User: The target is a sigma-70 family RNA polymerase sigma factor from Bacteroidales.

Target sequence: MPEDQAGKLFSAGISFMCSNAFSAAYYCFELIPHKDFGLLYNKALCCFMVNWYDECHRLLCEAEHLLPGNAGVTADRLPEAFLRYRHDDEPPYCPMPQDTPIQLAYVQILRLKAEAAFRLGLHTEVKAISNRLGRKYKHIESLIKNHDKDEDK

Starting minibinder: NIPSSISEEEKEKKMNDPEFQKKIIKFLKKQQKEALKKSKYGKKIKEAFDKRDKTLEEPEELSPEQLKAAIDVALIIISLNS

Computed backbone of the complex, before any changes:
């Protein structure tokens, strides 16, 4: 596939996601023949938004395997705009643009994976992800608190 | 009747043509149905998307950006099948 066609498909997929057209977005990303972590993240988010949590989780596991082994070591060097606007309170329901820094991609992949894992009942995994991210992300800590309340019934 | 390529100027004209818009949406729905038939998870995919994704069913529900994206995707699919 020509590189300009893959770029158009990627951009079209993001445009559909911003308009809540998640099935159209998903099929745009399916047409791109190579894999990268950004493509897999955006496909996973499409699945998440239509409650297809097991496929979302699977795609995010695959995306995580494409990250360099040292991505987690440098995760505290996040883009200034991300830190300035305090994007840690809500789940990461935004598409991942082309050329997202690896450190931010690592964080966003794990944050969405925690949300999918919670909906799949994988609560040990949610806690493990929270620990890997330094327990900094309020949306994940809320998932842990909600589960602990349900277990106390 | 969907051409195999069109210029950016022709795209702008086609974005204002309701009959062309309907052809693009119909074409994309057909391609999605065929992909779902071949998918291991086809029924689950269809059920999940049907609950949340209604935007390709009516042309007037598409933004200009979304419609341009639909045209680009249709042209790429046609190119891949040639």
């Amino acid at each position: 596939m020509p590189e300009d066609q893959a770029g158009k498909l990627f951009s079209a997929g993001i445009s559909f996601m911003c308009s809540n057209a998640f099935s159209a977005a998903y099929y745009c990303f399916e047409l791109i023949p190579h894999k990268d972590f950004g493509l897999l993240y955006n496909k996973a988010l499409c699945c998440f938004m239509v409650n297809w949590y097991d496929e979302c989780h699977r795609l995010l596991c695959e995306a995580e395997h494409l990250l360099p082994g040292n991505a987690g070591v440098t995760a505290d060097r996040l883009p200034e705009a991300f830190l300035r606007y305090r994007h840690d309170d809500e789940p990461p329901y935004c598409p991942m643009p082309q050329d997202t820094p690896i450190q931010l991609a690592y964080v966003q992949i794990l944050r969405l994976k925690a949300e999918a894992a919670f909906r799949l009942g994988l609560h040990t995994e949610v806690k493990a992800i929270s620990n890997r991210l330094g327990r900094k992300y309020k949306h994940i800590e809320s998932l842990i608190k909600n589960h602990d309340k349900d277990e106390d019934k | 009747n969907i051409p195999s390529s069109i210029s950016e100027e022709e795209k702008e004209k086609k974005m204002n043509d309701p009959e062309f818009q309907k052809k693009i949406i119909k074409f994309l729905k057909k391609q999605q149905k065929e992909a779902l038939k071949k998918s291991k998870y086809g029924k689950k995919i269809k059920e999940a998307f049907d609950k949340r994704d209604k935007t390709l069913e009516e042309p007037e529900e598409l933004s200009p950006e979304q419609l341009k994206a639909a045209i680009d995707v249709a042209l790429i699919i046609i190119s891949l099948n040639s």

Model: All structures and outcomes discussed here are computed predictions; none comes from an experiment.

User: The first trial is D53L/L56A, in the binder's third helix. What happens?

Model: The starting design has no reliable placement on the target, so none of its residues, Asp53 and Leu56 included, has assignable contacts. The variant is about level by the score. Its placement is equally uncertain, and the start remains the baseline.

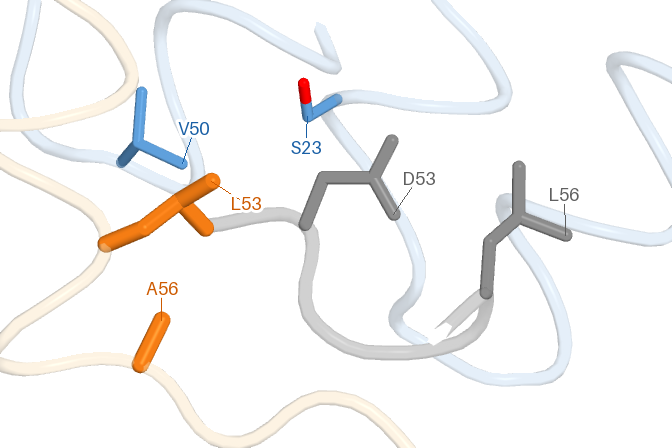
D53L/L56A with target Ser23 and Val50, designs superimposed; old side chains are gray, new ones orange and target residues blue. In every panel, a dashed line is a polar contact in that particular model; some don't hold up in repeat predictions, and the text doesn't count them.

User: What about L36I/D53P?

Model: Leu36 in helix 2 and Asp53 have no known partners. Predicted stability hardly changes, and neither mutation is kept. Neither Ile36 nor Pro53 makes consistent contact with the target.

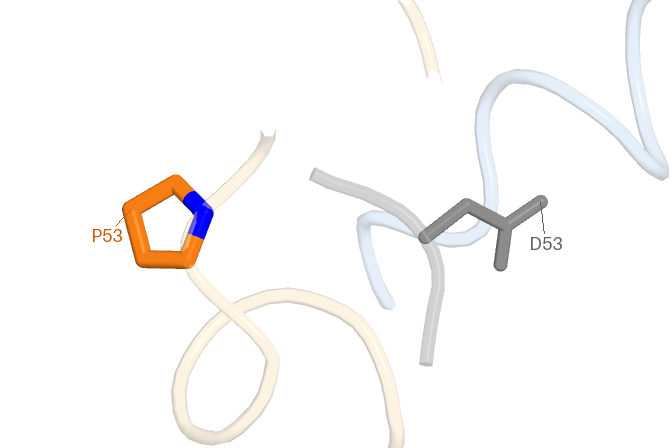
D53P with the designs superimposed and no target residue near enough to draw.

User: And I45L/R52Y, both in helix 3?

Model: Contacts for Ile45 and Arg52 are unresolved. The score puts this variant alongside the baseline, which stays. Even with an aromatic ring replacing a charge, no dependable binding arrangement emerges.

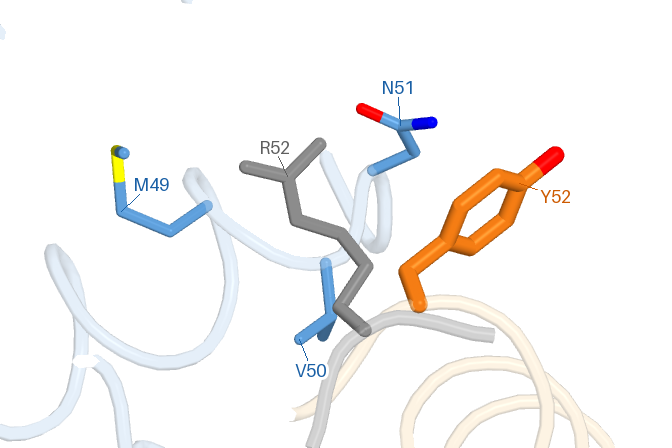
R52Y with target Met49, Val50 and Asn51.

User: What does T55V do?

Model: Thr55, in helix 3, has no established partner. Exchanging its hydroxyl for a methyl is predicted to be neutral and is not retained. Val55 finds no lasting contact, which may explain the indifference.

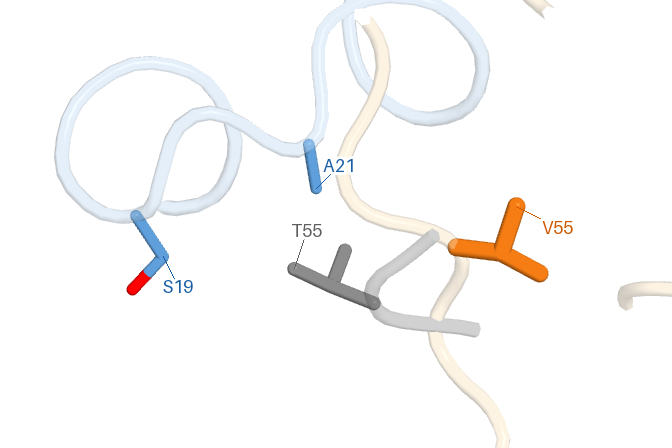
T55V with target Ser19 and Ala21.

User: How does R52M fare?

Model: It replaces the unplaced Arg52 with a flexible, nonpolar side chain. The result is roughly a tie by the score, so the baseline holds. Met52 rests against target Phe22 and Val50, though these contacts bring no evident benefit.

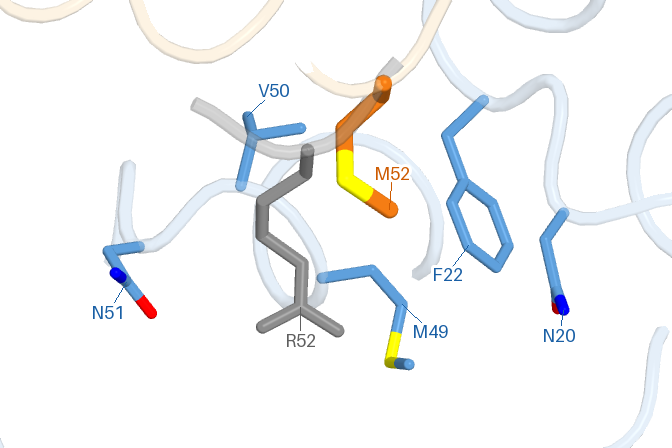
R52M with target Asn20, Phe22, Met49, Val50 and Asn51.

User: What about D53L/A70D?

Model: Neither Asp53 nor Ala70, in helix 4, has defined contacts. The pair is predicted to destabilize the complex and is dropped. Aspartate is a poorer helix former than alanine and may contribute, but there is no trustworthy interface to interpret.

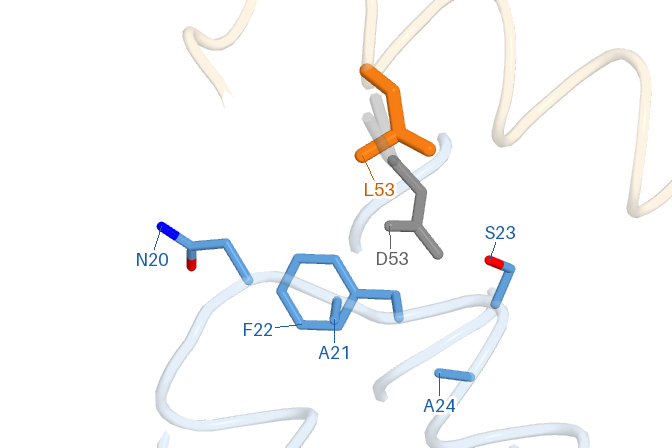
D53L with target Asn20, Ala21, Phe22, Ser23 and Ala24.

User: And K11N/A48T/F49L/I77E?

Model: These replace Lys11 in helix 1, Ala48 and Phe49 in helix 3, and Ile77 in helix 4, all without assigned partners. The variant is inferior by the score and is discarded. Its position remains uncertain, so contacts cannot explain the loss.

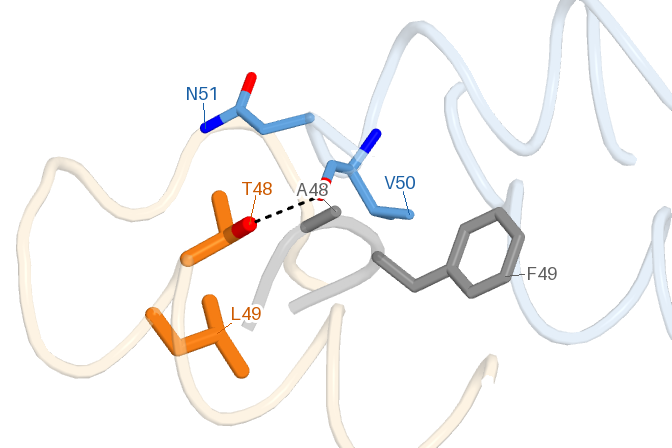
A48T/F49L with target Val50 and Asn51, designs superimposed.

User: What comes of L36D/V73R?

Model: What Leu36 and helix 4's Val73 touch is unknown at this stage. The mutations are predicted to destabilize the complex and are left behind. No clear interface appears; putting charges at two hydrophobic positions may disrupt packing.

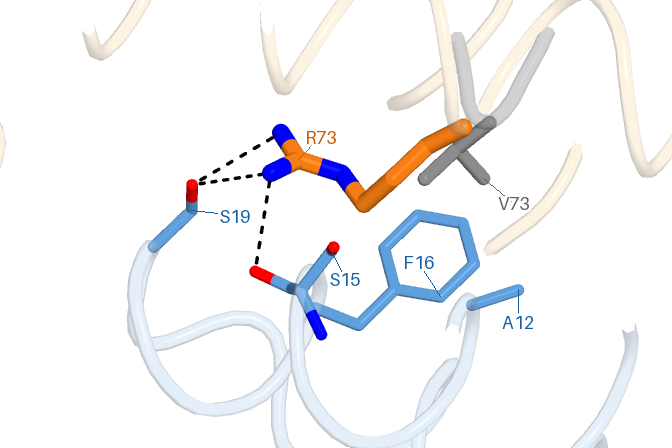
V73R with target Ala12, Ser15, Phe16 and Ser19, designs superimposed.

User: How about R52F/I76Q?

Model: Like Arg52, Ile76 in helix 4 has no reliable contacts. By the score this pair is inferior, and the baseline stays. Losing a nonpolar side chain at 76 could matter, but the placement is doubtful and the two effects cannot be separated.

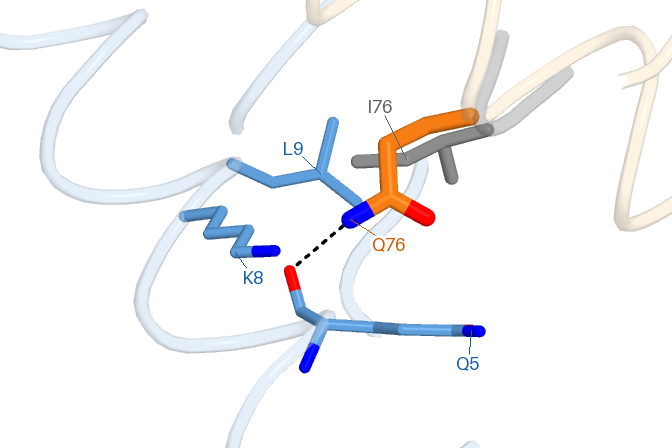
I76Q with target Gln5, Lys8 and Leu9.

User: And R52K/E65N?

Model: Partners for Arg52 and helix 4's Glu65 are undetermined. Predicted stability is essentially unchanged, so neither mutation is adopted. Preserving one charge and removing the other leaves the binder's position unsettled.

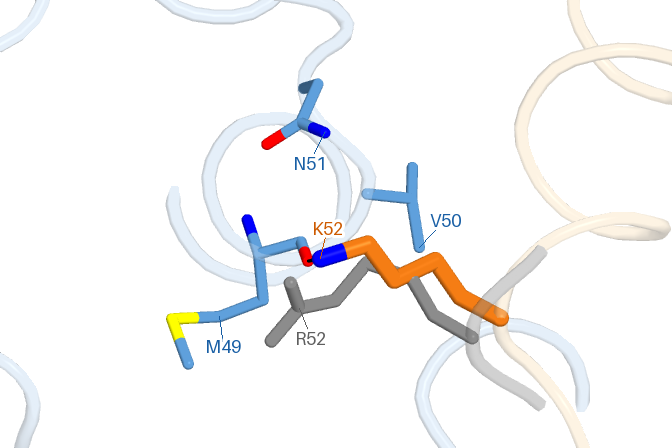
R52K with target Met49, Val50 and Asn51.

User: What does Q31S/Q66L do?

Model: Gln31 in helix 2 and Gln66 in helix 4 have no assignable contacts. This pair is predicted to stabilize the complex and becomes the baseline. The binder now has a defined position: Ser31 lies against target Tyr27 and makes a backbone hydrogen bond to it, while Leu66 covers target Ser15, Phe16 and Ser19. Leucine beside an aromatic ring plausibly provides a hydrophobic anchor, though either mutation could be responsible.

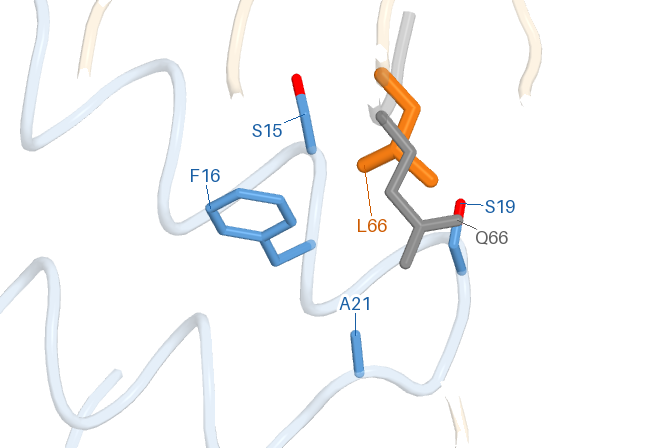
Q66L with target Ser15, Phe16, Ser19 and Ala21.

User: What about Q32M, in helix 2?

Model: Gln32 leans on target Tyr27. Methionine is superior by the score and is carried forward. Met32 keeps that contact and adds target Ser23 and Ala24, while binder Asp53 gains a hydrogen bond to Ser23. A flexible, nonpolar chain probably fits between the alanine and the tyrosine ring better than an amide does.

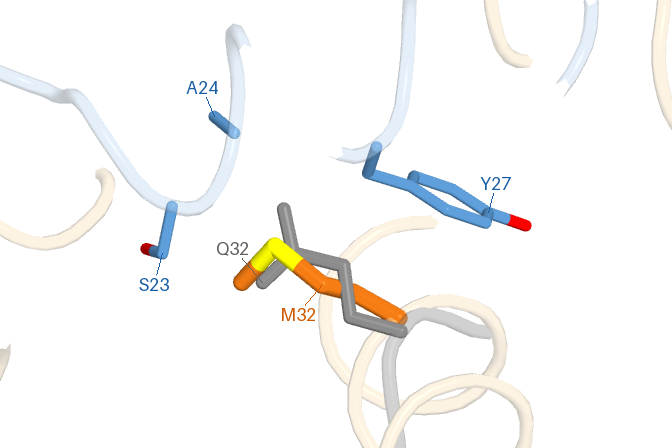
Q32M with target Ser23, Ala24 and Tyr27.

User: And M32Q/K44P?

Model: Met32 spans target Ser23, Ala24 and Tyr27, and Lys44, in helix 3, grazes target Asp54. The combination is predicted to destabilize the complex and is not kept. Gln32 hydrogen-bonds to Ser23 and still meets Tyr27 but loses Ala24, while Pro44 only brushes target Trp52. Given the previous trial, losing methionine is the likely cost, although proline's share is unknown.

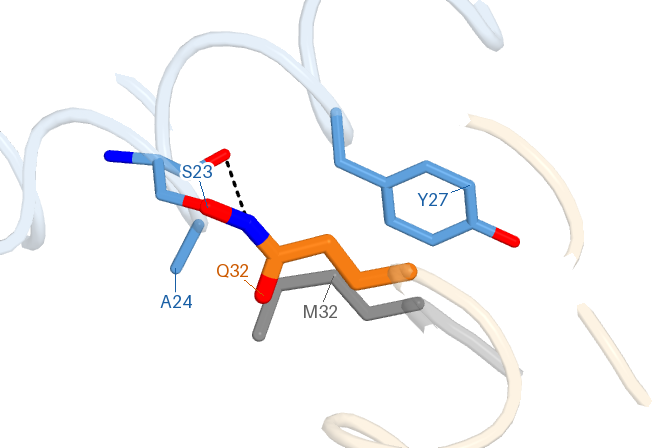
M32Q with target Ser23, Ala24 and Tyr27.

User: How does I45M/R52V fare?

Model: Binder Ile45 touches target Tyr26 and Trp52, and binder Arg52 touches target Val50 and Asn51. Superior by the score, this variant takes over as the baseline. Met45 retains both aromatic partners and also reaches target Ser23, Cys46, Cys47 and Val50, while Val52 sits against target Ala21.

Elsewhere, binder Lys40 gains a salt bridge to target Glu30, Lys44 meets target Asn51, and Tyr41 shifts from target Trp52 to Tyr26. Binder Phe49 leaves target Phe22 and Val50. The longer methionine may fill a largely hydrophobic pocket more completely, but the trial does not isolate it.

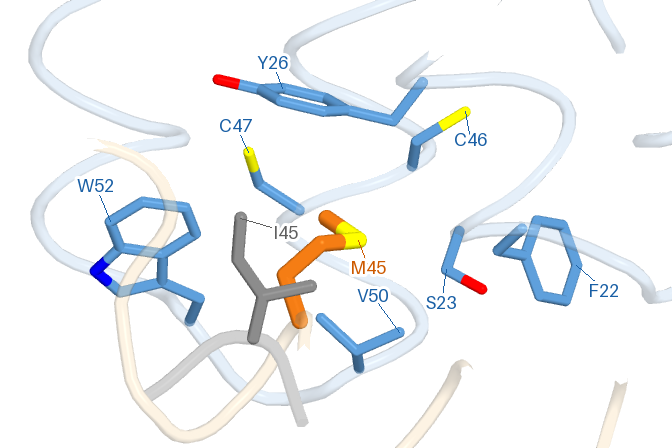
I45M with target Phe22, Ser23, Tyr26, Cys46, Cys47, Val50 and Trp52.

User: What happens with A35Q/V52G/A70R/V73D?

Model: Ala35, in helix 2, contacts target Tyr27, and Val52 contacts target Ala21. Ala70 skims target Phe16, and Val73 nestles against target Leu9 and Cys28. The set is predicted to destabilize the complex severely and is rejected. The binder can no longer be placed reliably. Plausible causes include a charge in Val73's nonpolar site, crowding where the alanines sit, and glycine loosening helix 3.

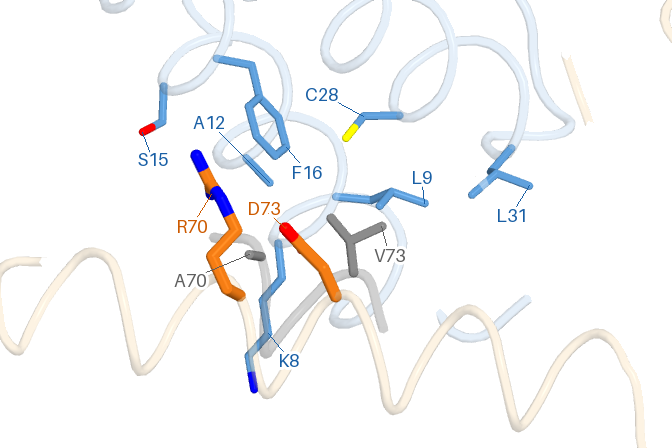
A70R/V73D with target residues including Leu9, Ala12, Phe16, Cys28 and Leu31.

User: And S31V/F49I/A70L/L80V?

Model: Ser31 and Ala70 lightly touch target Tyr27 and Phe16, respectively. Phe49 has a backbone hydrogen bond to target Ser23, and Leu80, in helix 4, rests on target Met1. This variant is far inferior by the score, so the baseline stands. With no credible placement left, the cause is unclear. Three new beta-branched residues may strain the helices, or position 70 may lack room for leucine.

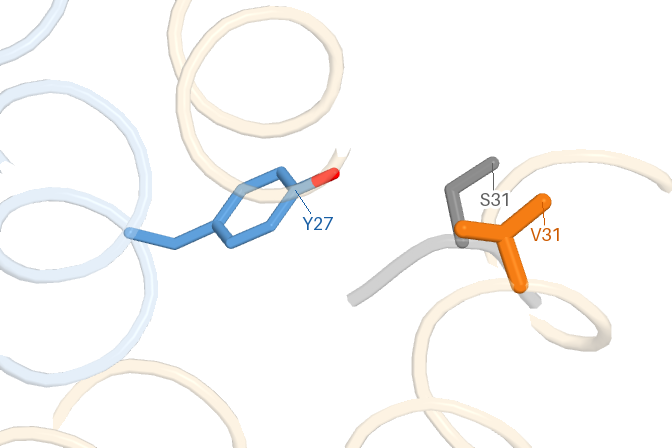
S31V with target Tyr27, designs superimposed.

User: What about L66M/L80V?

Model: Leu66 lies across target Ser15, Phe16 and Ser19, and Leu80 against target Met1. The pair is predicted to destabilize the complex, and both leucines stay. Met66 loses Ser15, and Val80 only just reaches target Met1 and Gln5. Among other shifts, binder Lys40 loses its salt bridge to target Glu30, while Lys44 gains one to target Asp54. Looser packing at both ends of helix 4 is a reasonable explanation.

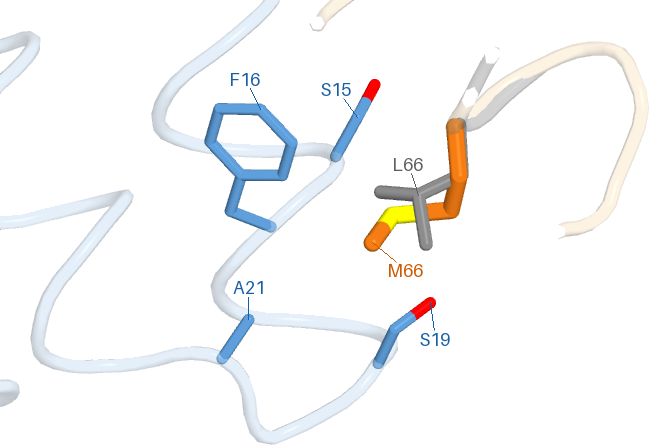
L66M with target Ser15, Phe16, Ser19 and Ala21.

User: What does E65W do?

Model: Glu65 hydrogen-bonds to target Ser15. The score barely distinguishes the variant from the baseline, so glutamate remains. Trp65 presses against the same serine, apparently trading a polar contact for packing of similar value.

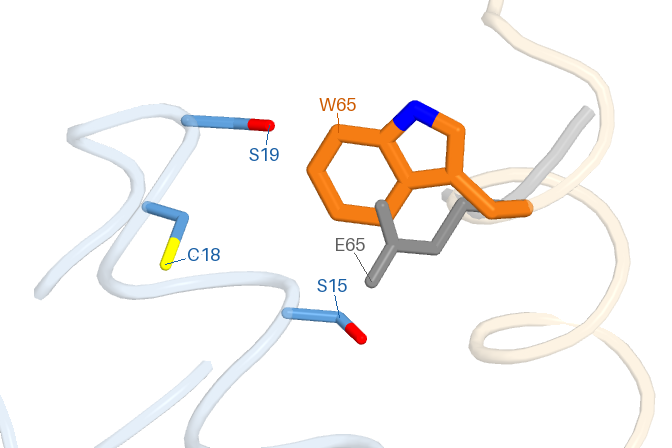
E65W with target Ser15, Cys18 and Ser19.

User: And K44P/D50K/A69H/L75V?

Model: In helix 3, Lys44 contacts target Val50, Asn51 and Trp52; in helix 4, Ala69 contacts target Ala12. Binder Asp50 and Leu75 have no persistent target partners. Together the mutations are predicted to stabilize the complex, and all are kept.

Pro44 holds the lysine's contacts, while Lys50 and Val75 stay out of the interface. His69 extends across target Ser11, Ala12 and Ser15, and binder Asp72 now meets target Lys8. Histidine may fill space above those small side chains, though no mutation can be credited alone.

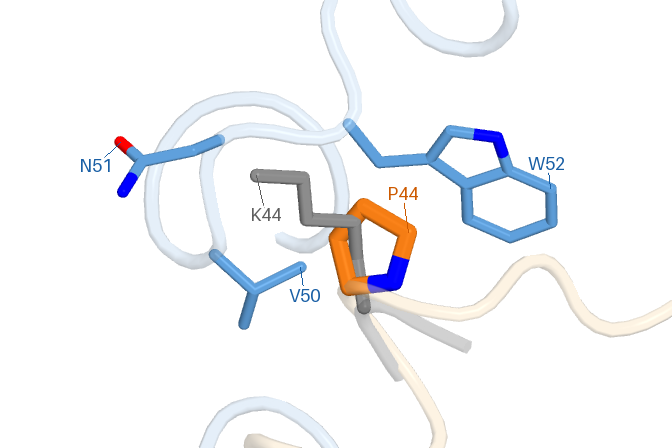
K44P with target Val50, Asn51 and Trp52.

User: Which design is best overall?

Model: The one carrying Q31S/Q32M/K44P/I45M/D50K/R52V/Q66L/A69H/L75V. It is far superior to the start by the score, and its interface is predicted with confidence.

Final sequence: NIPSSISEEEKEKKMNDPEFQKKIIKFLKKSMKEALKKSKYGKPMKEAFKKVDKTLEEPEELSPELLKHAIDVAVIIISLNS

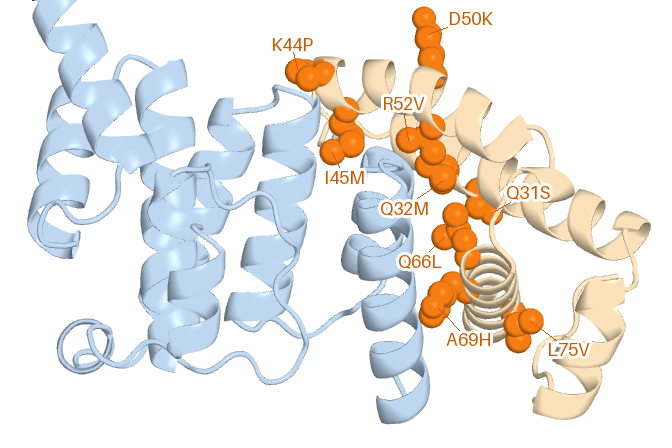
The whole final complex, with the target pale blue, the binder pale orange and side chains that differ from the start as orange spheres.

User: What does this target want from a binder?

Model: The predictions favor mostly nonpolar packing from three binder helices. The clearest evidence is for methionine at 32, against target Ser23, Ala24 and Tyr27, where it outperforms glutamine as a single mutation. Binder Ser31 and Ala35 flank the same tyrosine with small side chains.

Combined mutations support a long, flexible Met45 in the target's Tyr26, Cys47, Val50 and Trp52 pocket, Val52 on target Ala21, Leu66 on target Phe16, and His69 over target Ser11, Ala12 and Ser15. Binder Val73, Ile76, Ile77 and Leu80 form a hydrophobic strip facing target Met1, Leu9, Cys28 and Leu31. Polar links complete the modelled interface, from binder Lys40 to target Glu30 and from Ser79 to target Gln5.

The predictions disfavor variants that put charged or polar residues in that strip, enlarge Ala70 or shorten Leu80, although each warning rests on several mutations made together. Binder position 65 appears tolerant, as does 55 in the starting design, but neither offers a predicted gain with the substitutions tried.